User: The target is a bacterial histidine kinase, possibly just one domain of it: MKGRLLIVEDEPGIRNLLAQLFRAEGYETDVAVDGEEAIVYLQEAVYDLLLMDVNMPGRTGIEVLRHQDRIGRRVRTILMTALGEKEAMEEAKRLGVVAFFGKPFDIFELKKEVTVQISHDVSG

The starting binder is a nanobody: QLQLVESGGGLVQAGGSMRLSCAASRNIIDYSMGWHRQAPGKQRELVAKIPPSGILYADSVKGRFTISRDNTKNTVYLQMNSLKVEDTAVYYCAALNDYTYDSYWGQGTQVTVSS

Backbone model:
């Protein structure tokens, strides 16, 4: 088992790209279309890595992470973000974010990062 | 394009039951079908969903609501039992293609639970 991912993305084109990419790489992949749906997935299953957009209508990616922190269920997260503020990046790291990818992002670099972050737990 | 039309909403007393239906314009076998709701002044939230990985329910509705689908009728249902005033919302049918991950939404149906 290569690992279990939750992809959270409201933009259909990006959602399609990411879901197909990581399923082809052999990951077990669930897909949430927004932050509210993501919270339900996170309640129902354990994920090795959350791959999440910050800029979503309604509950943002940071708000998902704050929710998970409040209930004591932080999850290792790669944020796909245009965060410009140092304070926001520091909060994200405190909430379990292990990497950031700006948009537009390099899919090969993203694949490498997902591999690193999931295999981190295996080597331990 | 997949079109979704909700029906079955209305007024119901607390403790009562109601069944919502969602008619799809195309075959739904390759779609993850779900129900979301939005109460006045609140964000839209997932109620129930049937993805390939299994059925999901929000904690607030577990044991009271049941999602089901009839692929021969291209229809998805939400059976809502033991309704509470807090269940008052506009209920939206949603579909996510299991291969392209394109999403589609209905126009919504109002459910009002009176005490």
């Amino acid at each position: 088992m290569k690992g279990r991912l939750l992809i959270v993305e409201d933009e259909p084109g990006i959602r399609n790209l990411l879901a197909q990419l990581f399923r082809a790489e052999g990951y077990e992949t669930d897909v949430a279309v927004d932050g509210e749906e993501a919270i339900v997935y996170l309640q129902e299953a354990v994920y090795d890595l959350l791959l999440m957009d910050v800029n979503m209508p309604g509950r943002t990616g940071i708000e998902v992470l704050r929710h998970q922190d409040r209930i004591g269920r932080r999850v290792r997260t790669i944020l796909m973000t245009a965060l410009g503020e140092k304070e926001a990046m520091e909060e994200a790291k405190r909430l379990g974010v292990v990497a950031f990818f700006g948009k537009p992002f390099d899919i090969f670099e993203l694949k490498k990062e997902v591999t690193v972050q999931i295999s981190h737990d295996v080597s331990g | 394009q997949l079109q979704l039309v909700e029906s079955g909403g209305g007024l119901v007393q607390a403790g009562g039951s109601m069944r919502l239906s969602c008619a799809a314009s195309r075959n739904i076998i390759d779609y993850s079908m779900g129900w979301h709701r939005q109460a006045p002044g609140k964000q839209r939230e997932l109620v129930a969903k049937i993805p390939p990985s299994g059925i999901l329910y929000a904690d607030s509705v577990k044991g009271r609501f049941t999602i089901s689908r009839d692929n021969t009728k291209n229809t998805v249902y939400l059976q809502m039992n033991s309704l509470k005033v807090e269940d008052t919302a506009v209920y939206y049918c949603a579909a996510l293609n299991d291969y392209t991950y394109d999403s589609y939404w209905g126009q919504g149906t109002q459910v009002t639970v009176s005490s």

Where do they meet?

Advisor: The binder's CDR3 loop lies against target Arg15, Asn16, Ala19, Gln20 and Arg23 on one helix, and reaches Val31 and Val33. Its CDR2 and framework meet target Asp30, a second helix bearing Glu37, Val40, Tyr41 and Glu44, and the loop around Gly58. Numbering runs sequentially along each chain, with no antibody scheme. All structures and outcomes here are model predictions, untested by experiment.

User: Each trial changes the best binder so far, the baseline. Is binding worse or better with Lys49 to Arg and Thr100 to Tyr?

Advisor: Worse, by prediction, so the baseline stays. Binder Lys49 forms a salt bridge with target Glu37 and hydrogen bonds to Tyr41 and the Val31 backbone, while binder Thr100 bonds through its backbone to target Asn16. The variant has no reliable pose, and neither change can be singled out.

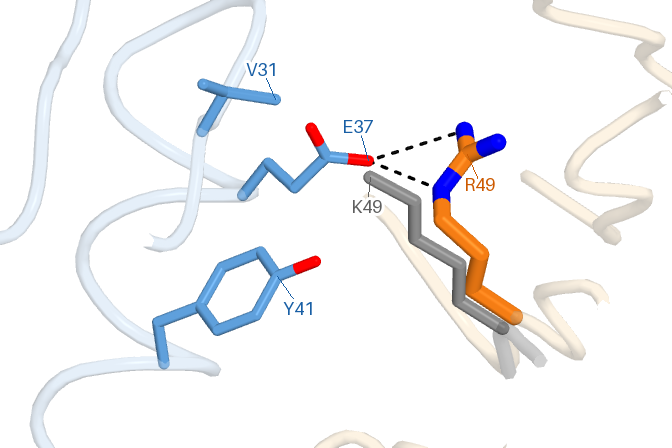
Lys49 to Arg, with the old side chain gray, the new one orange, and target Val31, Glu37 and Tyr41 blue. Throughout, dashed lines are the polar contacts of just the one model drawn; the description keeps to bonds found in a majority of the models.

User: Is binding lost with Ser103 to Tyr?

Advisor: No, predicted binding improves, and this becomes the baseline. The serine's hydrogen bond to target Arg15 gives way to tyrosine packing against target Val33, a hydrophobic surface that plausibly suits a ring. Binder Tyr99 also gains contact with target Arg23, and binder Tyr101 with target Gln20.

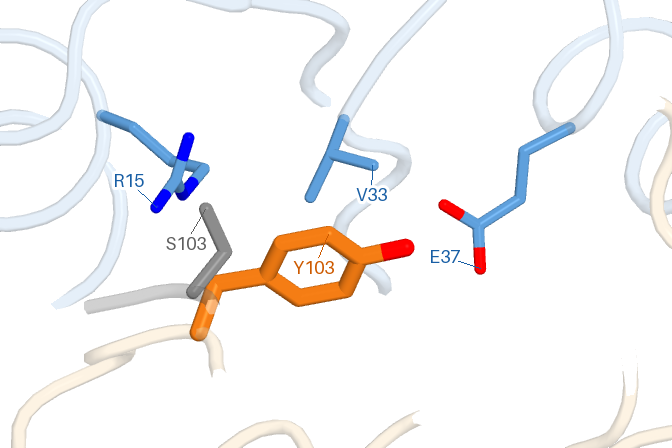
Ser103 to Tyr, beside target Arg15, Val33 and Glu37.

User: Would Leu56 to Asp with Tyr57 to Lys hurt the binder's grip?

Advisor: Yes, it is expected to weaken greatly. Binder Leu56 rests against target Tyr41 and Glu44, while binder Tyr57 grazes target Val40 and Glu44. The variant cannot be placed reliably. Aspartate might sacrifice packing and repel the glutamate, but either change could be responsible.

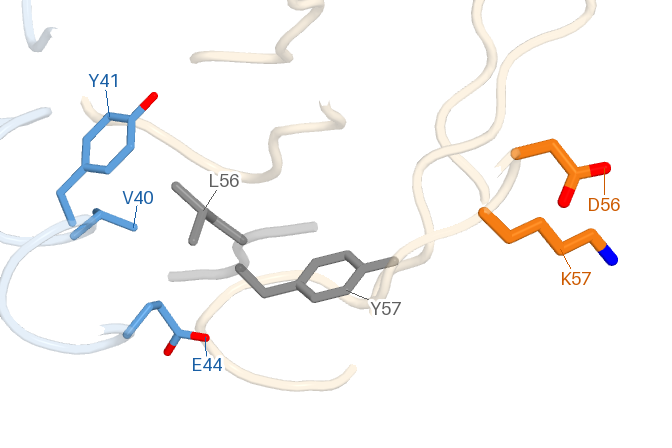
Leu56 to Asp and Tyr57 to Lys, overlaid on the baseline pose by target Val40, Tyr41 and Glu44.

User: How does Tyr99 to His with Tyr101 to Trp stack up against the baseline?

Advisor: Far behind it in predicted binding. Binder Tyr99 leans on target Arg23. Binder Tyr101 nestles among target Asn16, Ala19, Gln20 and Val31, its backbone hydrogen bonding to Arg15. Tryptophan may be too bulky there, though with two changes and no dependable pose, that is conjecture.

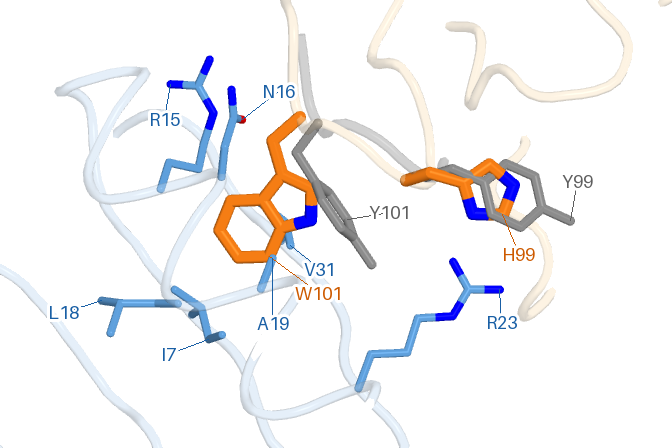
Tyr101 to Trp and Tyr99 to His, overlaid on the baseline pose near target Arg15, Asn16, Ala19, Arg23 and Val31.

User: Does Tyr57 to Ala with Tyr101 to Thr bind less or more avidly?

Advisor: Much less avidly, the model predicts, and its placement is uncertain. Two rings disappear, one skimming target Val40 and Glu44, the other lying between the target's first helix and Val31. Threonine is probably too short to fill that space, but both losses may matter.

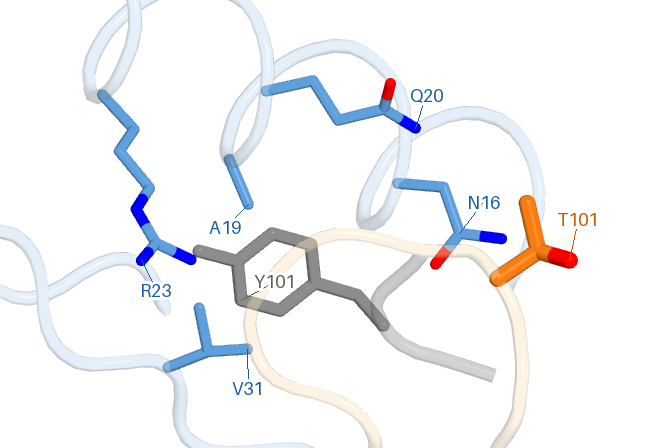
Tyr101 to Thr, overlaid on the baseline pose among target Asn16, Ala19, Gln20, Arg23 and Val31.

User: Is Tyr101 to Leu alone going to bind worse?

Advisor: Yes, far worse in the model, with no convincing pose. Hydrophobicity alone seems insufficient: branched leucine offers neither a flat ring to lay against target Ala19 and Val31 nor a polar group for the surrounding side chains.

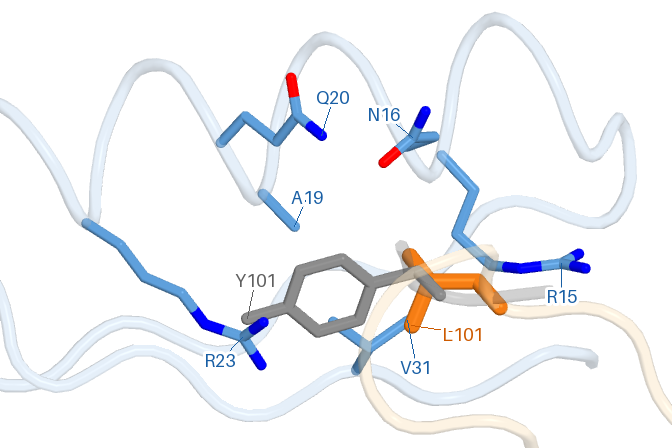
Tyr101 to Leu, with target Arg15, Asn16, Ala19, Gln20, Arg23 and Val31.

User: Is binding worse or better with Pro51 to Ala and Tyr103 to Lys?

Advisor: Much worse, as computed. Binder Pro51 only brushes target Tyr41, whereas binder Tyr103 covers target Val33. The new contacts are uncertain. Lysine removes the ring and may bring positive charge near target Arg15, while losing proline could loosen CDR2.

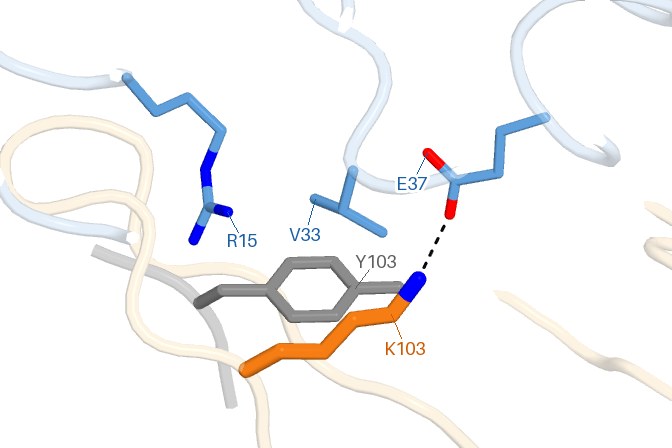
Tyr103 to Lys, near target Arg15, Val33 and Glu37.

User: Is binding lost with Leu96 to Ser and Asp98 to Asn?

Advisor: Yes, predicted binding declines sharply, and no trustworthy pose emerges. Binder Leu96 lightly touches target Val31, and binder Asp98 bonds to target Arg23 through its backbone, which asparagine could also do. These contacts do not explain so large a drop.

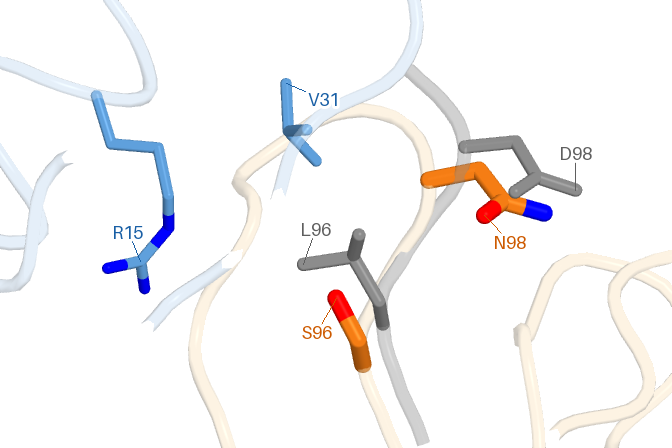
Asp98 to Asn and Leu96 to Ser, with target Arg15 and Val31.

User: Would Asp102 to Tyr hurt the binder's grip?

Advisor: Yes, the modelled grip weakens severely. The aspartate hydrogen bonds to target Asn16, while the tyrosine variant has no clear placement. A short polar side chain may fit beside this end of the helix better than a large ring.

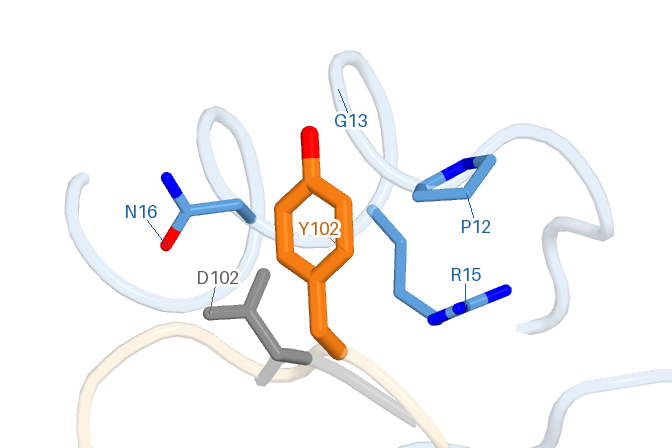
Asp102 to Tyr, near target Pro12, Gly13, Arg15 and Asn16.

User: How does Asp98 to Asn with Tyr99 to Asn compare with the baseline?

Advisor: Ahead of it in predicted binding, so both join Tyr103 in the baseline. Binder Asn98 keeps the backbone bond to target Arg23, and binder Asn99 merely skims target Gln20 and Arg23, giving up the ring's packing. The contacts do not explain the gain, and neither change earns sole credit. Since Asn98 is tolerated here, Leu96 to Ser looks the likelier cause of that earlier pair's decline.

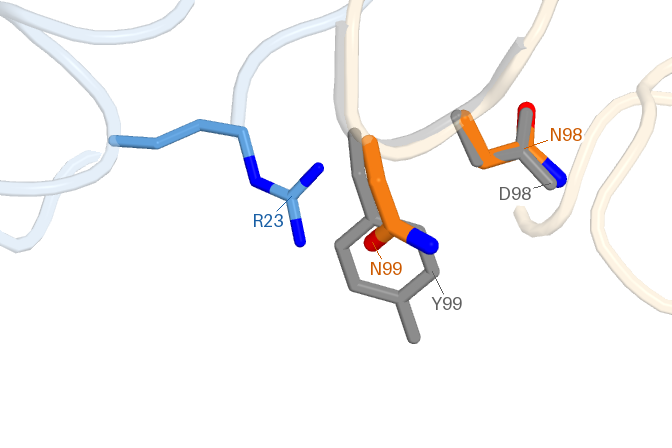
Tyr99 to Asn and Asp98 to Asn, beside target Arg23.

User: Does Tyr101 to Asn bind less or more avidly?

Advisor: Less avidly, by prediction. Asparagine keeps the hydrogen bonds to target Arg15 and Arg23 and adds one to Asn16, but loses the ring's packing against Asn16, Ala19, Gln20 and Val31. Binder Pro51 and Leu96 also lose contact with target Tyr41 and Val31, respectively. Polar bonds apparently replace only part of what tyrosine supplies.

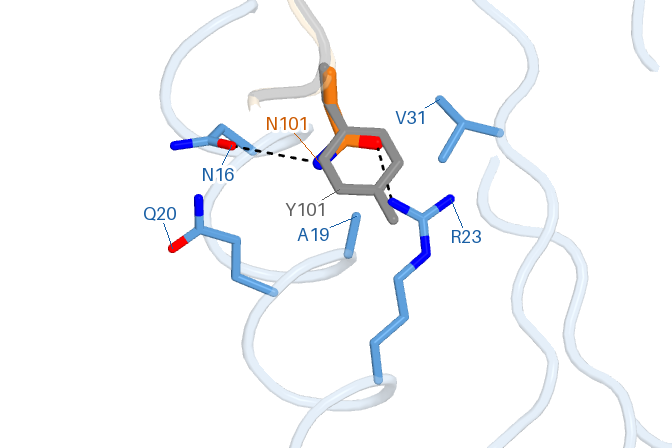
Tyr101 to Asn, among target Asn16, Ala19, Gln20, Arg23 and Val31.

User: Is Leu56 to Lys with Ala58 to Met going to bind worse?

Advisor: Yes, far worse as modelled, with no reliable pose. Lysine might in principle pair with target Glu44, but it replaces a leucine packed against that residue and Tyr41. Methionine could crowd the spot where binder Ala58 just reaches target Val40. Their effects cannot be separated.

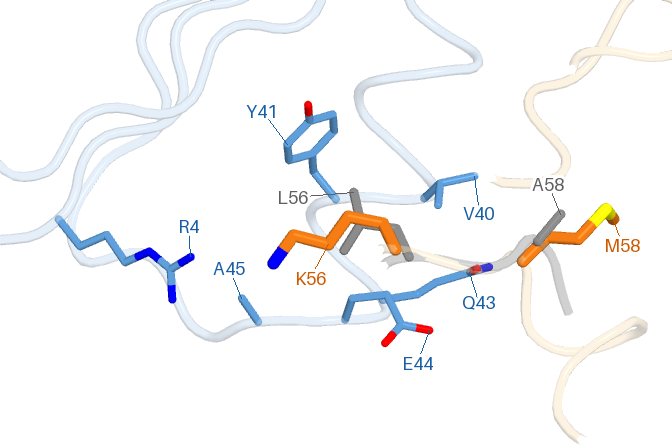
Leu56 to Lys and Ala58 to Met, near target Val40, Tyr41, Gln43 and Glu44.

User: Is binding worse or better with Asn98 to Gly and Asn99 to Gly?

Advisor: Much worse, the model predicts, leaving the pose unresolved. Binder Asn98 bonds to target Arg23 through its backbone, and binder Asn99 hardly meets the target, so little side-chain contact is at stake. Two adjacent glycines may instead make CDR3 too flexible to hold its shape.

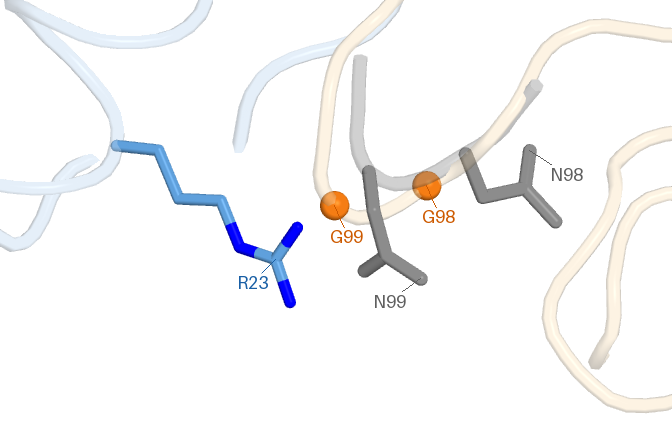
Asn99 to Gly and Asn98 to Gly, beside target Arg23.

User: Is binding lost with Tyr101 to Phe?

Advisor: Yes, computed binding declines. The ring still lies against target Ala19, Gln20 and Val31, and also Arg23, but the hydrogen bonds to Arg23 and Arg15 and the packing against Asn16 disappear. Binder Leu96 loses its contact with target Val31 too. Alongside the asparagine result, this suggests that both ring and hydroxyl contribute.

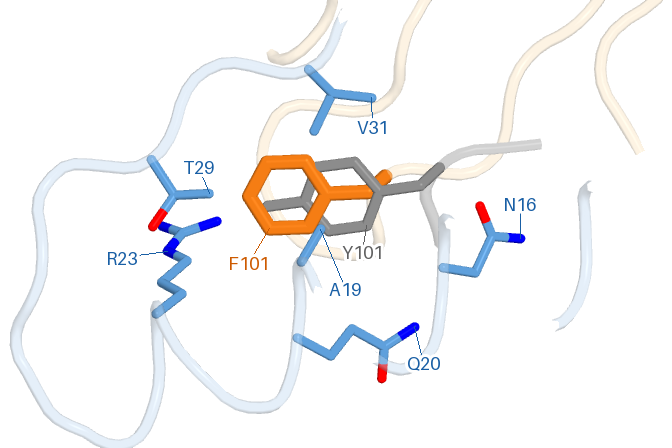
Tyr101 to Phe, among target Asn16, Ala19, Gln20, Arg23 and Val31.

User: Would Lys49 to Ala hurt the binder's grip?

Advisor: Yes, a large loss is predicted, and the variant cannot be placed with confidence. Lysine lies along target Glu37 and Tyr41, forming a salt bridge with the first and a hydrogen bond with the second. Alanine lacks both the reach and the charge, which probably accounts for the loss.

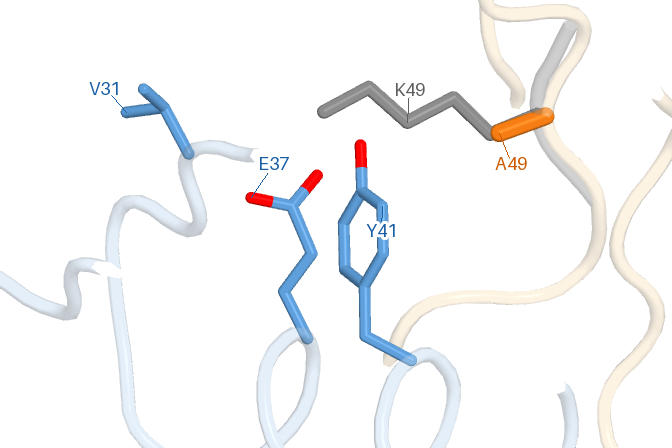
Lys49 to Ala, overlaid on the baseline pose by target Val31, Glu37 and Tyr41.

User: How does Tyr101 to Arg stack up against the baseline?

Advisor: Far behind it on modelled binding, with no dependable pose. Tyrosine fits against target Ala19 and Val31 while bonding to Arg15 and Arg23. Another arginine would remove the ring and might be repelled by those two positive charges.

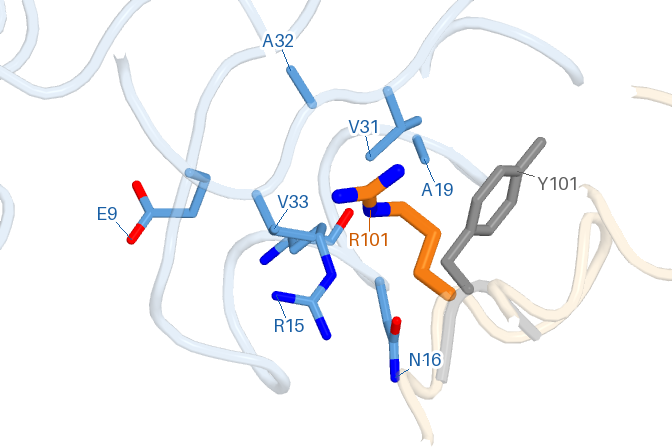
Tyr101 to Arg, overlaid on the baseline pose near target Glu9, Arg15, Asn16, Ala19 and Val31.

User: Does Tyr57 to Leu with Asp102 to Pro bind less or more avidly?

Advisor: Far less avidly, by prediction. In this baseline, binder Tyr57 only grazes target Val40 and Glu44, and binder Asp102 only grazes target Arg15. The variant's contacts are uncertain. Proline could distort the CDR3 backbone, but the lost ring may matter as well.

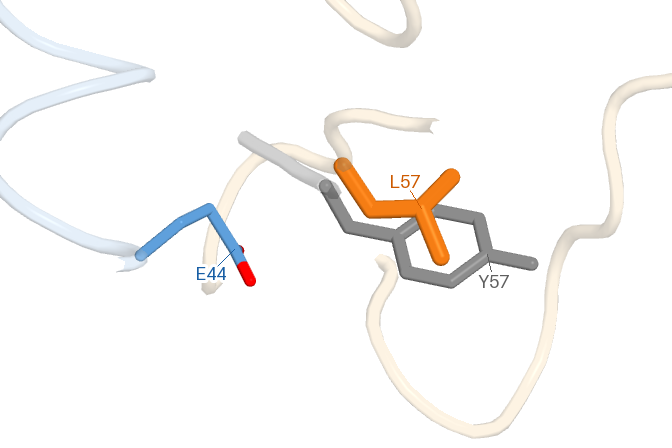
Tyr57 to Leu, near target Glu44.

User: Is Tyr57 to Val alone going to bind worse?

Advisor: Yes, much worse in the model. Valine brushes target Val40 and Glu44 just as tyrosine does, but other contacts vanish: binder Lys49 and Pro51 stop packing against target Glu37 and Tyr41, respectively, and binder Ser53 loses its hydrogen bond to target Asp30. The tyrosine may therefore work indirectly, by supporting the shape of CDR2.

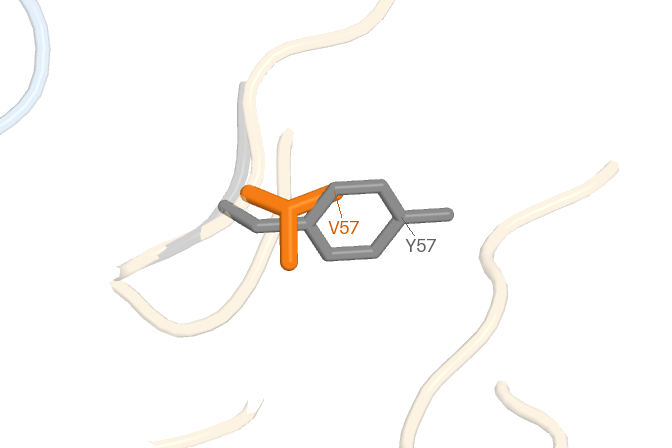
Tyr57 to Val, with no target residue close enough to be drawn.

User: Is binding worse or better with Ser53 to Trp?

Advisor: Better, as predicted, and Trp53 enters the baseline. Like serine, tryptophan hydrogen bonds to target Asp30, but it also spreads across Arg4, Asp30, Tyr41 and Ala45. Covering more surface while keeping the polar bond plausibly explains the gain.

Elsewhere, binder Arg44 gains a salt bridge with target Asp34, and the backbones of binder Asn99 and Thr100 bond to target Arg23 and Gln20, respectively. In exchange, binder Lys49 and Pro51 lose packing against target Glu37 and Tyr41, and binder Tyr101 loses its backbone bond to target Arg15.

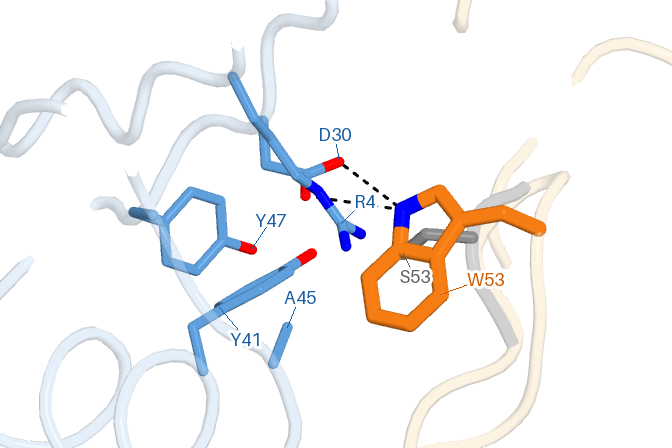
Ser53 to Trp, among target Arg4, Asp30, Tyr41, Ala45 and Tyr47.

User: Which design is best overall?

Advisor: The one carrying Ser53 to Trp, Asp98 to Asn, Tyr99 to Asn and Ser103 to Tyr. It is predicted to bind far better than the start, with moderate confidence in the modelled interface.

Its sequence is: QLQLVESGGGLVQAGGSMRLSCAASRNIIDYSMGWHRQAPGKQRELVAKIPPWGILYADSVKGRFTISRDNTKNTVYLQMNSLKVEDTAVYYCAALNNNTYDYYWGQGTQVTVSS

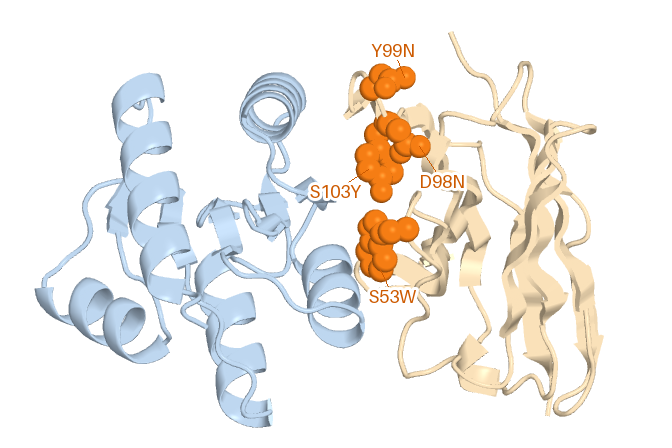
The final complex, with the target pale blue, the binder pale orange and the side chains that differ from the start as orange spheres.

User: What does this target want from a binder?

Advisor: The predictions favor three aromatic side chains that can also hydrogen bond. Binder Trp53 covers the patch around target Asp30 and Tyr41. Binder Tyr103 rests on target Val33 and, in the final model, bonds to Glu37. Binder Tyr101 sits between target Ala19, Gln20 and Val31 and outperforms every replacement tried, although its hydrogen bonds vary between models.

Along the target's second helix, they favor a long, positive Lys49 on the binder facing target Glu37, and probably a hydrophobic Leu56 against target Tyr41, though that leucine is only changed in pairs. Binder framework residues Gln43, Arg44, Leu46 and Lys62 add contacts that no trial probes. In CDR3, short polar residues suit binder positions 98, 99 and 102.

The predictions disfavor leucine or arginine at binder position 101, alanine at 49, tyrosine at 102 and paired glycines at 98 and 99. They also favor keeping binder Tyr57 and, less certainly, Leu96: a residue with little target contact may still hold its neighbors in place.